# Side-chain substitutions in a minibinder against a putative 2'-deoxynucleoside 5'-phosphate N-hydrolase 1

The target is a bacterial protein, putative 2'-deoxynucleoside 5'-phosphate N-hydrolase 1.

Target sequence: MKIYFSGAISGGRQRQPLYQRMVAFLKDMGEEVLSEHVAHAQVLQQEAQLSAAEIFRRDLSLVASSDGLLAEVSTPSLGVGYEIAIALQHRRPVLCLCEQGIFLTRMLTGNPDPNLAVRFYAQEAEWQEEIRRFHRRLYDNQPVSSG

Starting binder sequence: SVDLFEILAMAYAMTKEGYLQYGEENPAIRKEYFDFSEFFAPVAEYARKNYPEEYEFQMRLLQ

Folding the sequences together gives this model.
């Protein structure tokens, strides 16, 4: 399956090591990750130099060609929100993972879209299990909330 | 269209959260929020007039 990984490239939190582990976990499960560059530290500096149009065109094309989207939403950003919405408009399964204790907009937690799953984690084992559940859903073509 | 409003409302919600958490320390995040807010305001007003039920639903989620 082709998975688009979405995570904040800018902002005050240094979550790149977490993104790297999530992308590695997806790849170890046999998934193709369309946006590995999000997990690379140097891409943060490179994207500061890109125009908004260049970022948008690249990311929209990748989201549109994906089978599902995994978003780490503990650091909110315009790009992450846009990519989630695009994936849902294409009726792709979306998993949003948020660190427990962080306020998350009701635009996600109150969203009734059956393709959207929002899950909170405190430990690595918890987000690993949610990613396994997401992977099984993509393969079995099951609803997001079948748990 | 209402689909465009839904996409932009999600983007606005995430941009606003980024601003609230990091905007005072990060000029780029602050600029992004104010630029997108300026762009979004007429889209939201159009939705308020033309899709009032969808507008109210989305605005409630943005709180």

All structures and effects on binding described here were computed, not measured.

## Thr15Asn, Glu17Gln and Asn26Asp

In the starting binder, Thr15 and Glu17 lay on helix 1, the former against target Leu78 and the latter against Pro76 and Phe103. Loop residue Asn26 grazed target Gly11. With all three substituted, the variant was a better predicted binder and became the baseline.

Asn15 stayed on Leu78. Gln17 added target Leu104 and hydrogen-bonded to the backbone of Phe103 and Thr105, while Asp26 formed a salt bridge with target Arg13. Unlike a carboxylate, glutamine's amide can both donate and accept hydrogen bonds, which may suit exposed backbone, but the individual contributions were not separated.

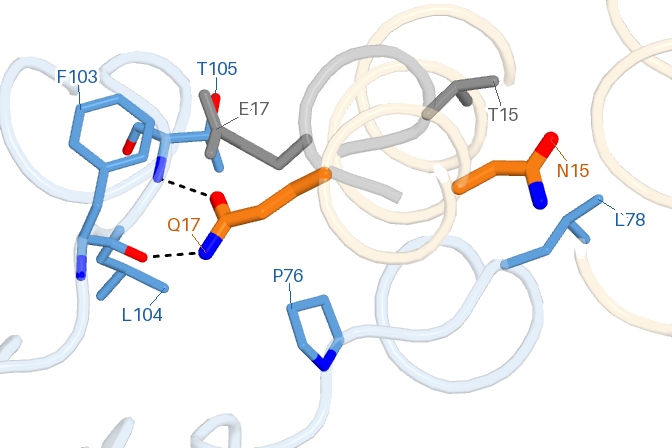
Glu17Gln and Thr15Asn beside target Pro76, Leu78 and Phe103 to Thr105, with old side chains gray, new ones orange and target residues blue. Only one of the repeated predictions is pictured each time, with dashes for its possible hydrogen bonds; the text goes by what most predictions agree on, which may be fewer bonds.

## Gly18Ala

Binder Gly18, in helix 1, only brushed target Pro76. Alanine was predicted to be beneficial and was carried forward. Its methyl group rested on Pro76, as binder Tyr22 now did too. Alanine probably filled a small gap, and it also favors a helix more than glycine does.

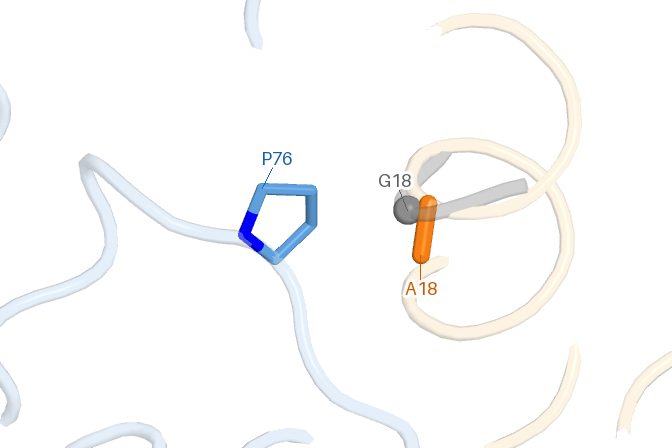
Gly18Ala beside target Pro76.

## Asp3Leu, Met14Leu and Tyr22Val

Along binder helix 1, Asp3 touched target Gln89, Met14 lay among Val73, Pro76, Gly81 and Leu108, and Tyr22 met Arg13 and Pro76. The variant was much less likely to bind, by the model, and was dropped.

Leu3 kept Gln89, but Leu14 lost Val73, Val22 made no steady contact, and the Asp26 salt bridge disappeared. The shorter side chains at 14 and 22 may have lacked the necessary reach.

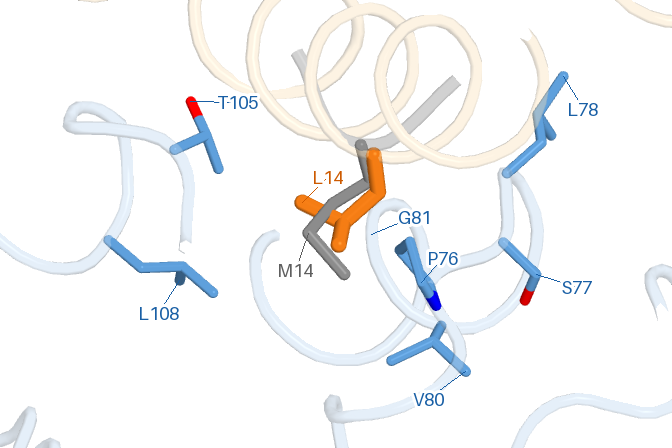
Met14Leu among target residues including Pro76, Gly81 and Leu108.

## Leu61Met and Gln63Lys

Leu61, in binder helix 3, sat against target Arg106, Met107 and Gly110, and the backbone of terminal Gln63 hydrogen-bonded to Arg106. This pair gave a poorer predicted binder, so the baseline stood. Both positions kept their partners, although binder Gln58 lost target Met107. The contacts did not reveal which substitution was responsible.

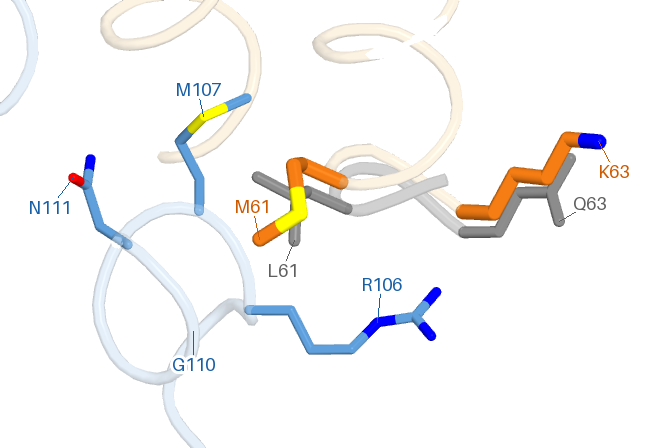
Leu61Met and Gln63Lys near target Arg106, Met107, Gly110 and Asn111.

## Tyr22Phe and Leu61Asp

Binder Tyr22 rested on target Arg13 and Pro76, and Leu61 on the patch around Met107. Replacing both was predicted to be strongly deleterious, and neither change was kept. No reliable bound arrangement emerged. A charge against methionine could be costly, though the missing tyrosine hydroxyl might also have mattered.

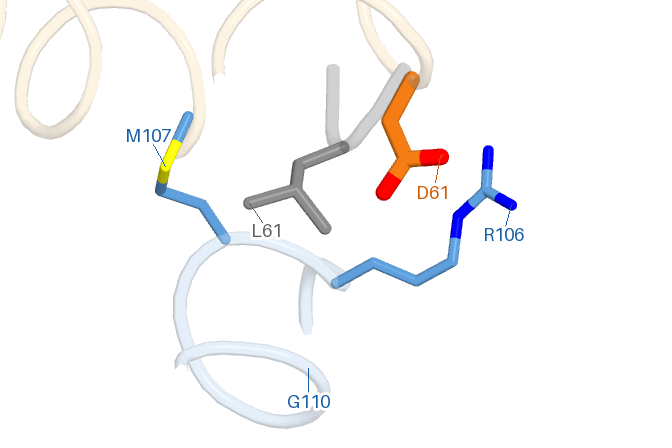
Leu61Asp, overlaid on the baseline pose, near target Arg106, Met107 and Gly110.

## Ala18Ile, Tyr22Phe and Phe36Ser

Binder Ala18 and Tyr22 shared target Pro76, while Phe36, in helix 2, covered target Leu78. The variant was expected to be a far weaker binder and was set aside. It could not be placed on the target with confidence. Isoleucine may have crowded Pro76, and serine offers little nonpolar surface to a leucine.

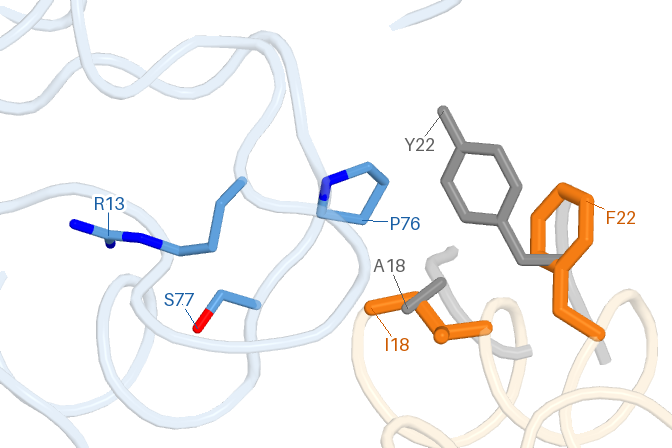
Ala18Ile and Tyr22Phe near target Arg13, Pro76 and Ser77.

## Ala11Leu, Ala18Gly and Leu61Phe

Ala11, in binder helix 1, nestled against target Leu78 and Tyr82; Ala18 touched Pro76, and Leu61 the Met107 patch. The result was a much poorer predicted binder, which was discarded. Its binding mode was uncertain. Glycine undid an earlier gain, and the larger residues at 11 and 61 may not have fitted.

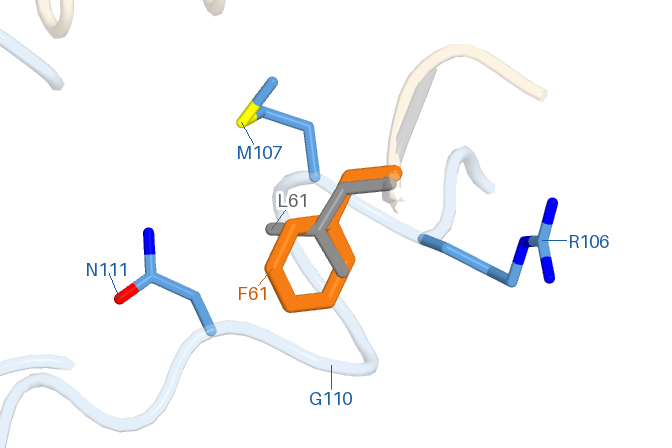
Leu61Phe, superimposed on the baseline pose, beside target Arg106, Met107, Gly110 and Asn111.

## Ala13Thr and Ala18Arg

These alanines of binder helix 1 contacted target Met107 and Pro76, respectively. By the model, the variant was far less likely to bind, and the baseline stayed.

Thr13 gained a hydrogen bond to target Thr105, and Arg18 bonded to Ser10 and the Pro76 backbone. However, binder Met14 lost Leu108, Tyr22 lost Pro76, and the Asp26 salt bridge broke. The added bulk probably disturbed packing worth more than the new hydrogen bonds.

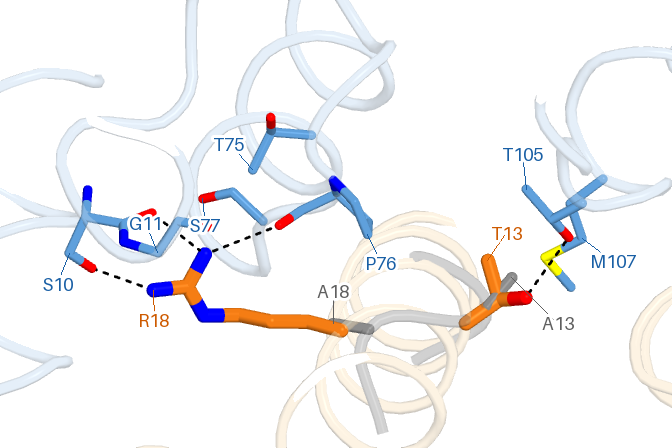
Ala18Arg and Ala13Thr with target residues including Ser10, Pro76, Thr105 and Met107.

## Leu61Ala

Binder Leu61 spanned target Arg106, Met107 and Gly110. Trimming it to alanine was predicted to be deleterious, so leucine remained. Ala61 reached only Met107, suggesting that leucine's wider nonpolar coverage was useful.

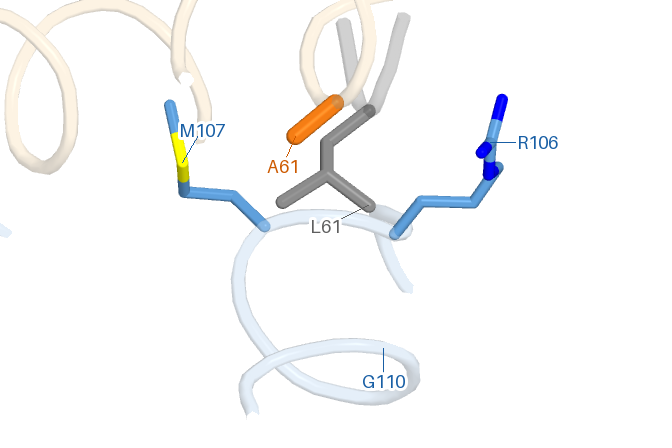
Leu61Ala beside target Arg106, Met107 and Gly110.

## Ala18Val, Gln21Met and Tyr22Phe

On binder helix 1, Ala18 and Tyr22 leaned on target Pro76, and Gln21 skimmed Pro76 and Phe103. This combination was expected to bind much more weakly and was abandoned. No convincing complex was obtained. Branched valine may have been too wide at 18, but Tyr22Phe again accompanied other changes, leaving its own effect unknown.

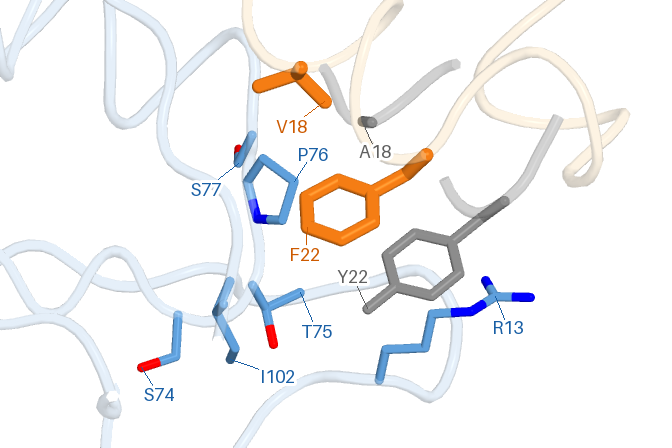
Tyr22Phe and Ala18Val, laid onto the baseline pose, near target residues including Arg13 and Pro76.

## Gln17Leu, Glu32Arg and Gln58Met

Binder Gln17 hydrogen-bonded to the backbone of target Phe103 and Thr105. Glu32, in helix 2, touched Leu78, and Gln58, in helix 3, touched Met107. The substitutions yielded a far poorer predicted binder and were not retained. The model found no dependable pose. Leucine's side chain cannot form the bonds Gln17 made, which is one plausible cause.

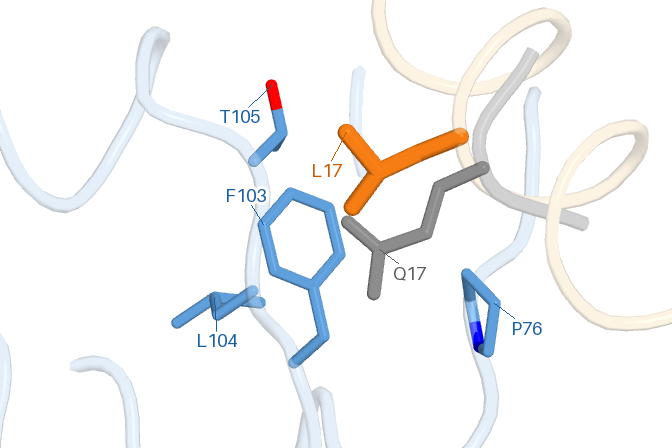
Gln17Leu, placed on the baseline pose, near target Pro76 and Phe103 to Thr105.

## Ala18Leu

The methyl group of binder Ala18 lay on target Pro76. Leucine alone was predicted to be strongly deleterious, so alanine stayed. The variant had no trustworthy docked position. Together with the variants carrying isoleucine, arginine and valine here, this suggested room for a methyl group and little more.

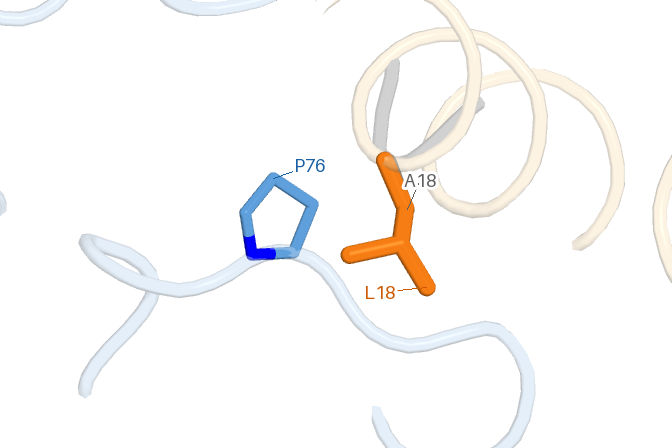
Ala18Leu next to target Pro76.

## Ala11Asp, Met14Tyr and Gln21Met

Binder Ala11 faced target Leu78 and Tyr82, Met14 lay between Pro76, Gly81 and their neighbors, and Gln21 was at the interface's edge. The model made this variant much less likely to bind, and it was dropped. Its placement was unresolved. Either a buried charge at 11 or a rigid ring at 14 could have disrupted this nonpolar region.

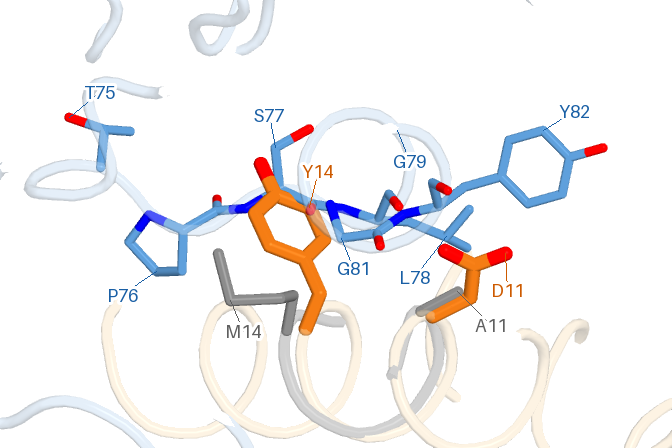
Met14Tyr and Ala11Asp, overlaid on the baseline pose, near target residues including Pro76, Leu78, Gly81 and Tyr82.

## Ala11Gly

Binder Ala11 packed against target Leu78 and Tyr82. Without its methyl group, the design was expected to be a much weaker binder, and the baseline held.

Gly11 made only glancing contact, while binder Tyr22 lost Pro76 and Glu32 lost Leu78. New hydrogen bonds from binder Asp3 and Gln21 evidently did not compensate. The methyl group probably helped both to seat and to stiffen helix 1.

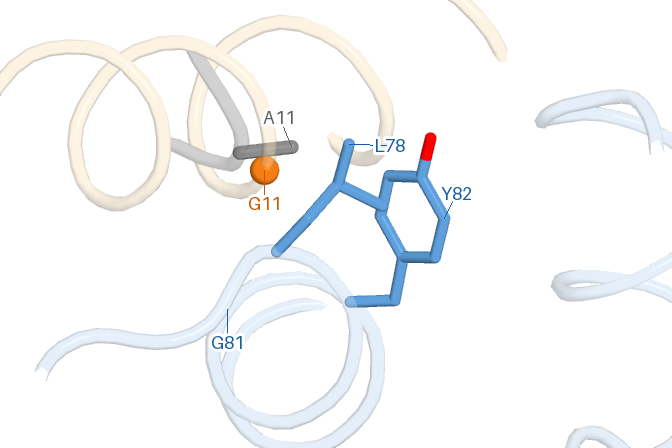
Ala11Gly beside target Leu78, Gly81 and Tyr82.

## Asp3Gln, Gln17Tyr and Glu32Ile

Binder Asp3 touched target Gln89, Gln17 bonded to the backbone of Phe103 and Thr105, and Glu32 adjoined Leu78. Together the replacements were predicted to be highly deleterious and were discarded. No well-defined complex resulted. Tyrosine probably could not reproduce the amide's bonding, although, as with Gln17Leu, Glu32 changed too.

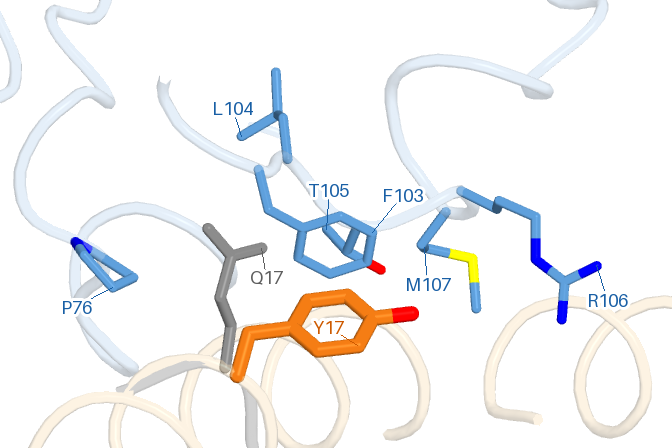
Gln17Tyr, superimposed on the baseline pose, near target Pro76 and Phe103 to Met107.

## Tyr46Glu and Gln58Phe

Tyr46, in binder helix 2, had no lasting target contact, whereas Gln58 lay against target Met107. The variant was expected to be a stronger binder and became the baseline.

Glu46 also stayed off the target, and Phe58 packed on Met107. Aromatic rings pair well with methionine, making Phe58 the likelier contributor, but an indirect effect of Glu46 could not be excluded.

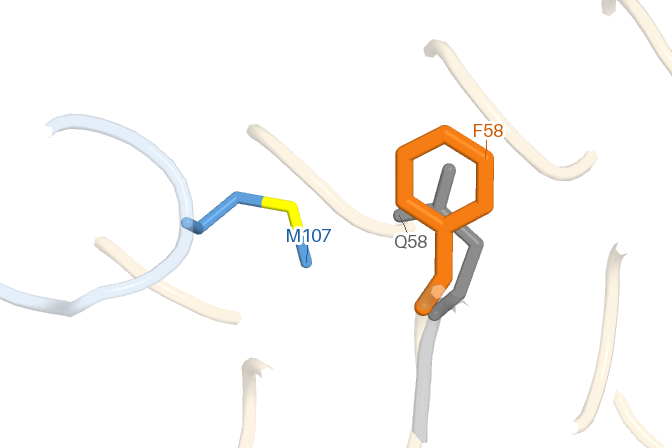
Gln58Phe against target Met107.

## Asp26Leu

Binder Asp26 formed the loop's salt bridge with target Arg13. Leucine here made a much poorer predicted binder, so aspartate was kept. Leu26 touched target Gly11 instead, and binder Ala11 lost Leu78. The charge pair probably anchored this edge of the interface.

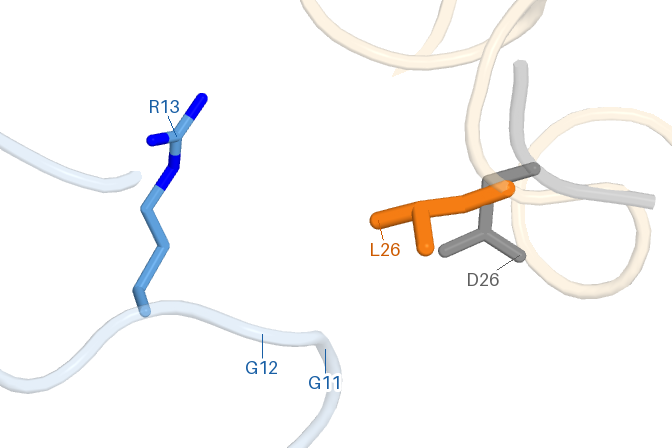
Asp26Leu near target Gly11, Gly12 and Arg13.

## Asp3Gly and Ile7Val

Early in binder helix 1, Asp3 touched target Gln89, and Ile7 lay against Tyr82, Ala85, Ile86 and Gln89. The pair was predicted to be roughly neutral, leaving the baseline unchanged. Gly3 scarcely reached Gln89, but Val7 kept all of isoleucine's partners, which may explain the tolerance.

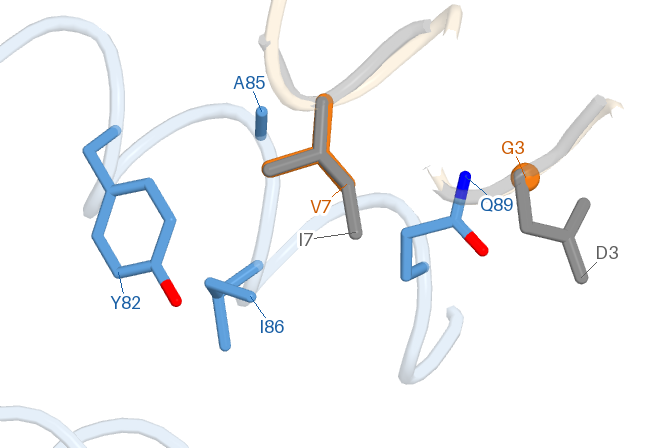
Ile7Val and Asp3Gly beside target Tyr82, Ala85, Ile86 and Gln89.

## The resulting design

The best design carried Thr15Asn, Glu17Gln, Gly18Ala, Asn26Asp, Tyr46Glu and Gln58Phe. It was a far better predicted binder than the starting sequence, with a confidently modelled interface.

Final binder sequence: SVDLFEILAMAYAMNKQAYLQYGEEDPAIRKEYFDFSEFFAPVAEEARKNYPEEYEFFMRLLQ

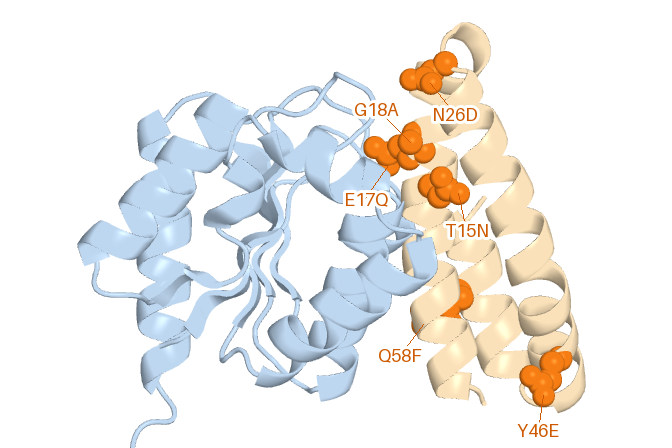
The whole final complex, with the target pale blue, the binder pale orange and side chains that differ from the start as orange spheres.

## What this target wants from a binder

The predictions favor a closely fitted helix 1, with alanine at binder position 11 against target Leu78 and Tyr82, and at 18 against Pro76. Glycine fared worse at both, as did every variant with a larger residue there. Nonpolar Ile7, Met10 and Met14 line the same face, and Tyr22 meets target Pro76 and Arg13. Met10 was never varied, and the case for Met14 and Tyr22 rests on combined substitutions.

Around target Met107, the predictions favor nonpolar cover from binder Leu61 and probably Phe58. The preferred polar residues are Asp26, opposite target Arg13, and, less certainly, Gln17, facing the backbone of Phe103 and Thr105. Positions 3 and 7 appear to tolerate some trimming.

By the model, the changes to avoid are enlarging or removing the methyl groups at 11 and 18, shortening Leu61, giving up the charge at 26, and adding hydrogen bonds at the expense of existing packing.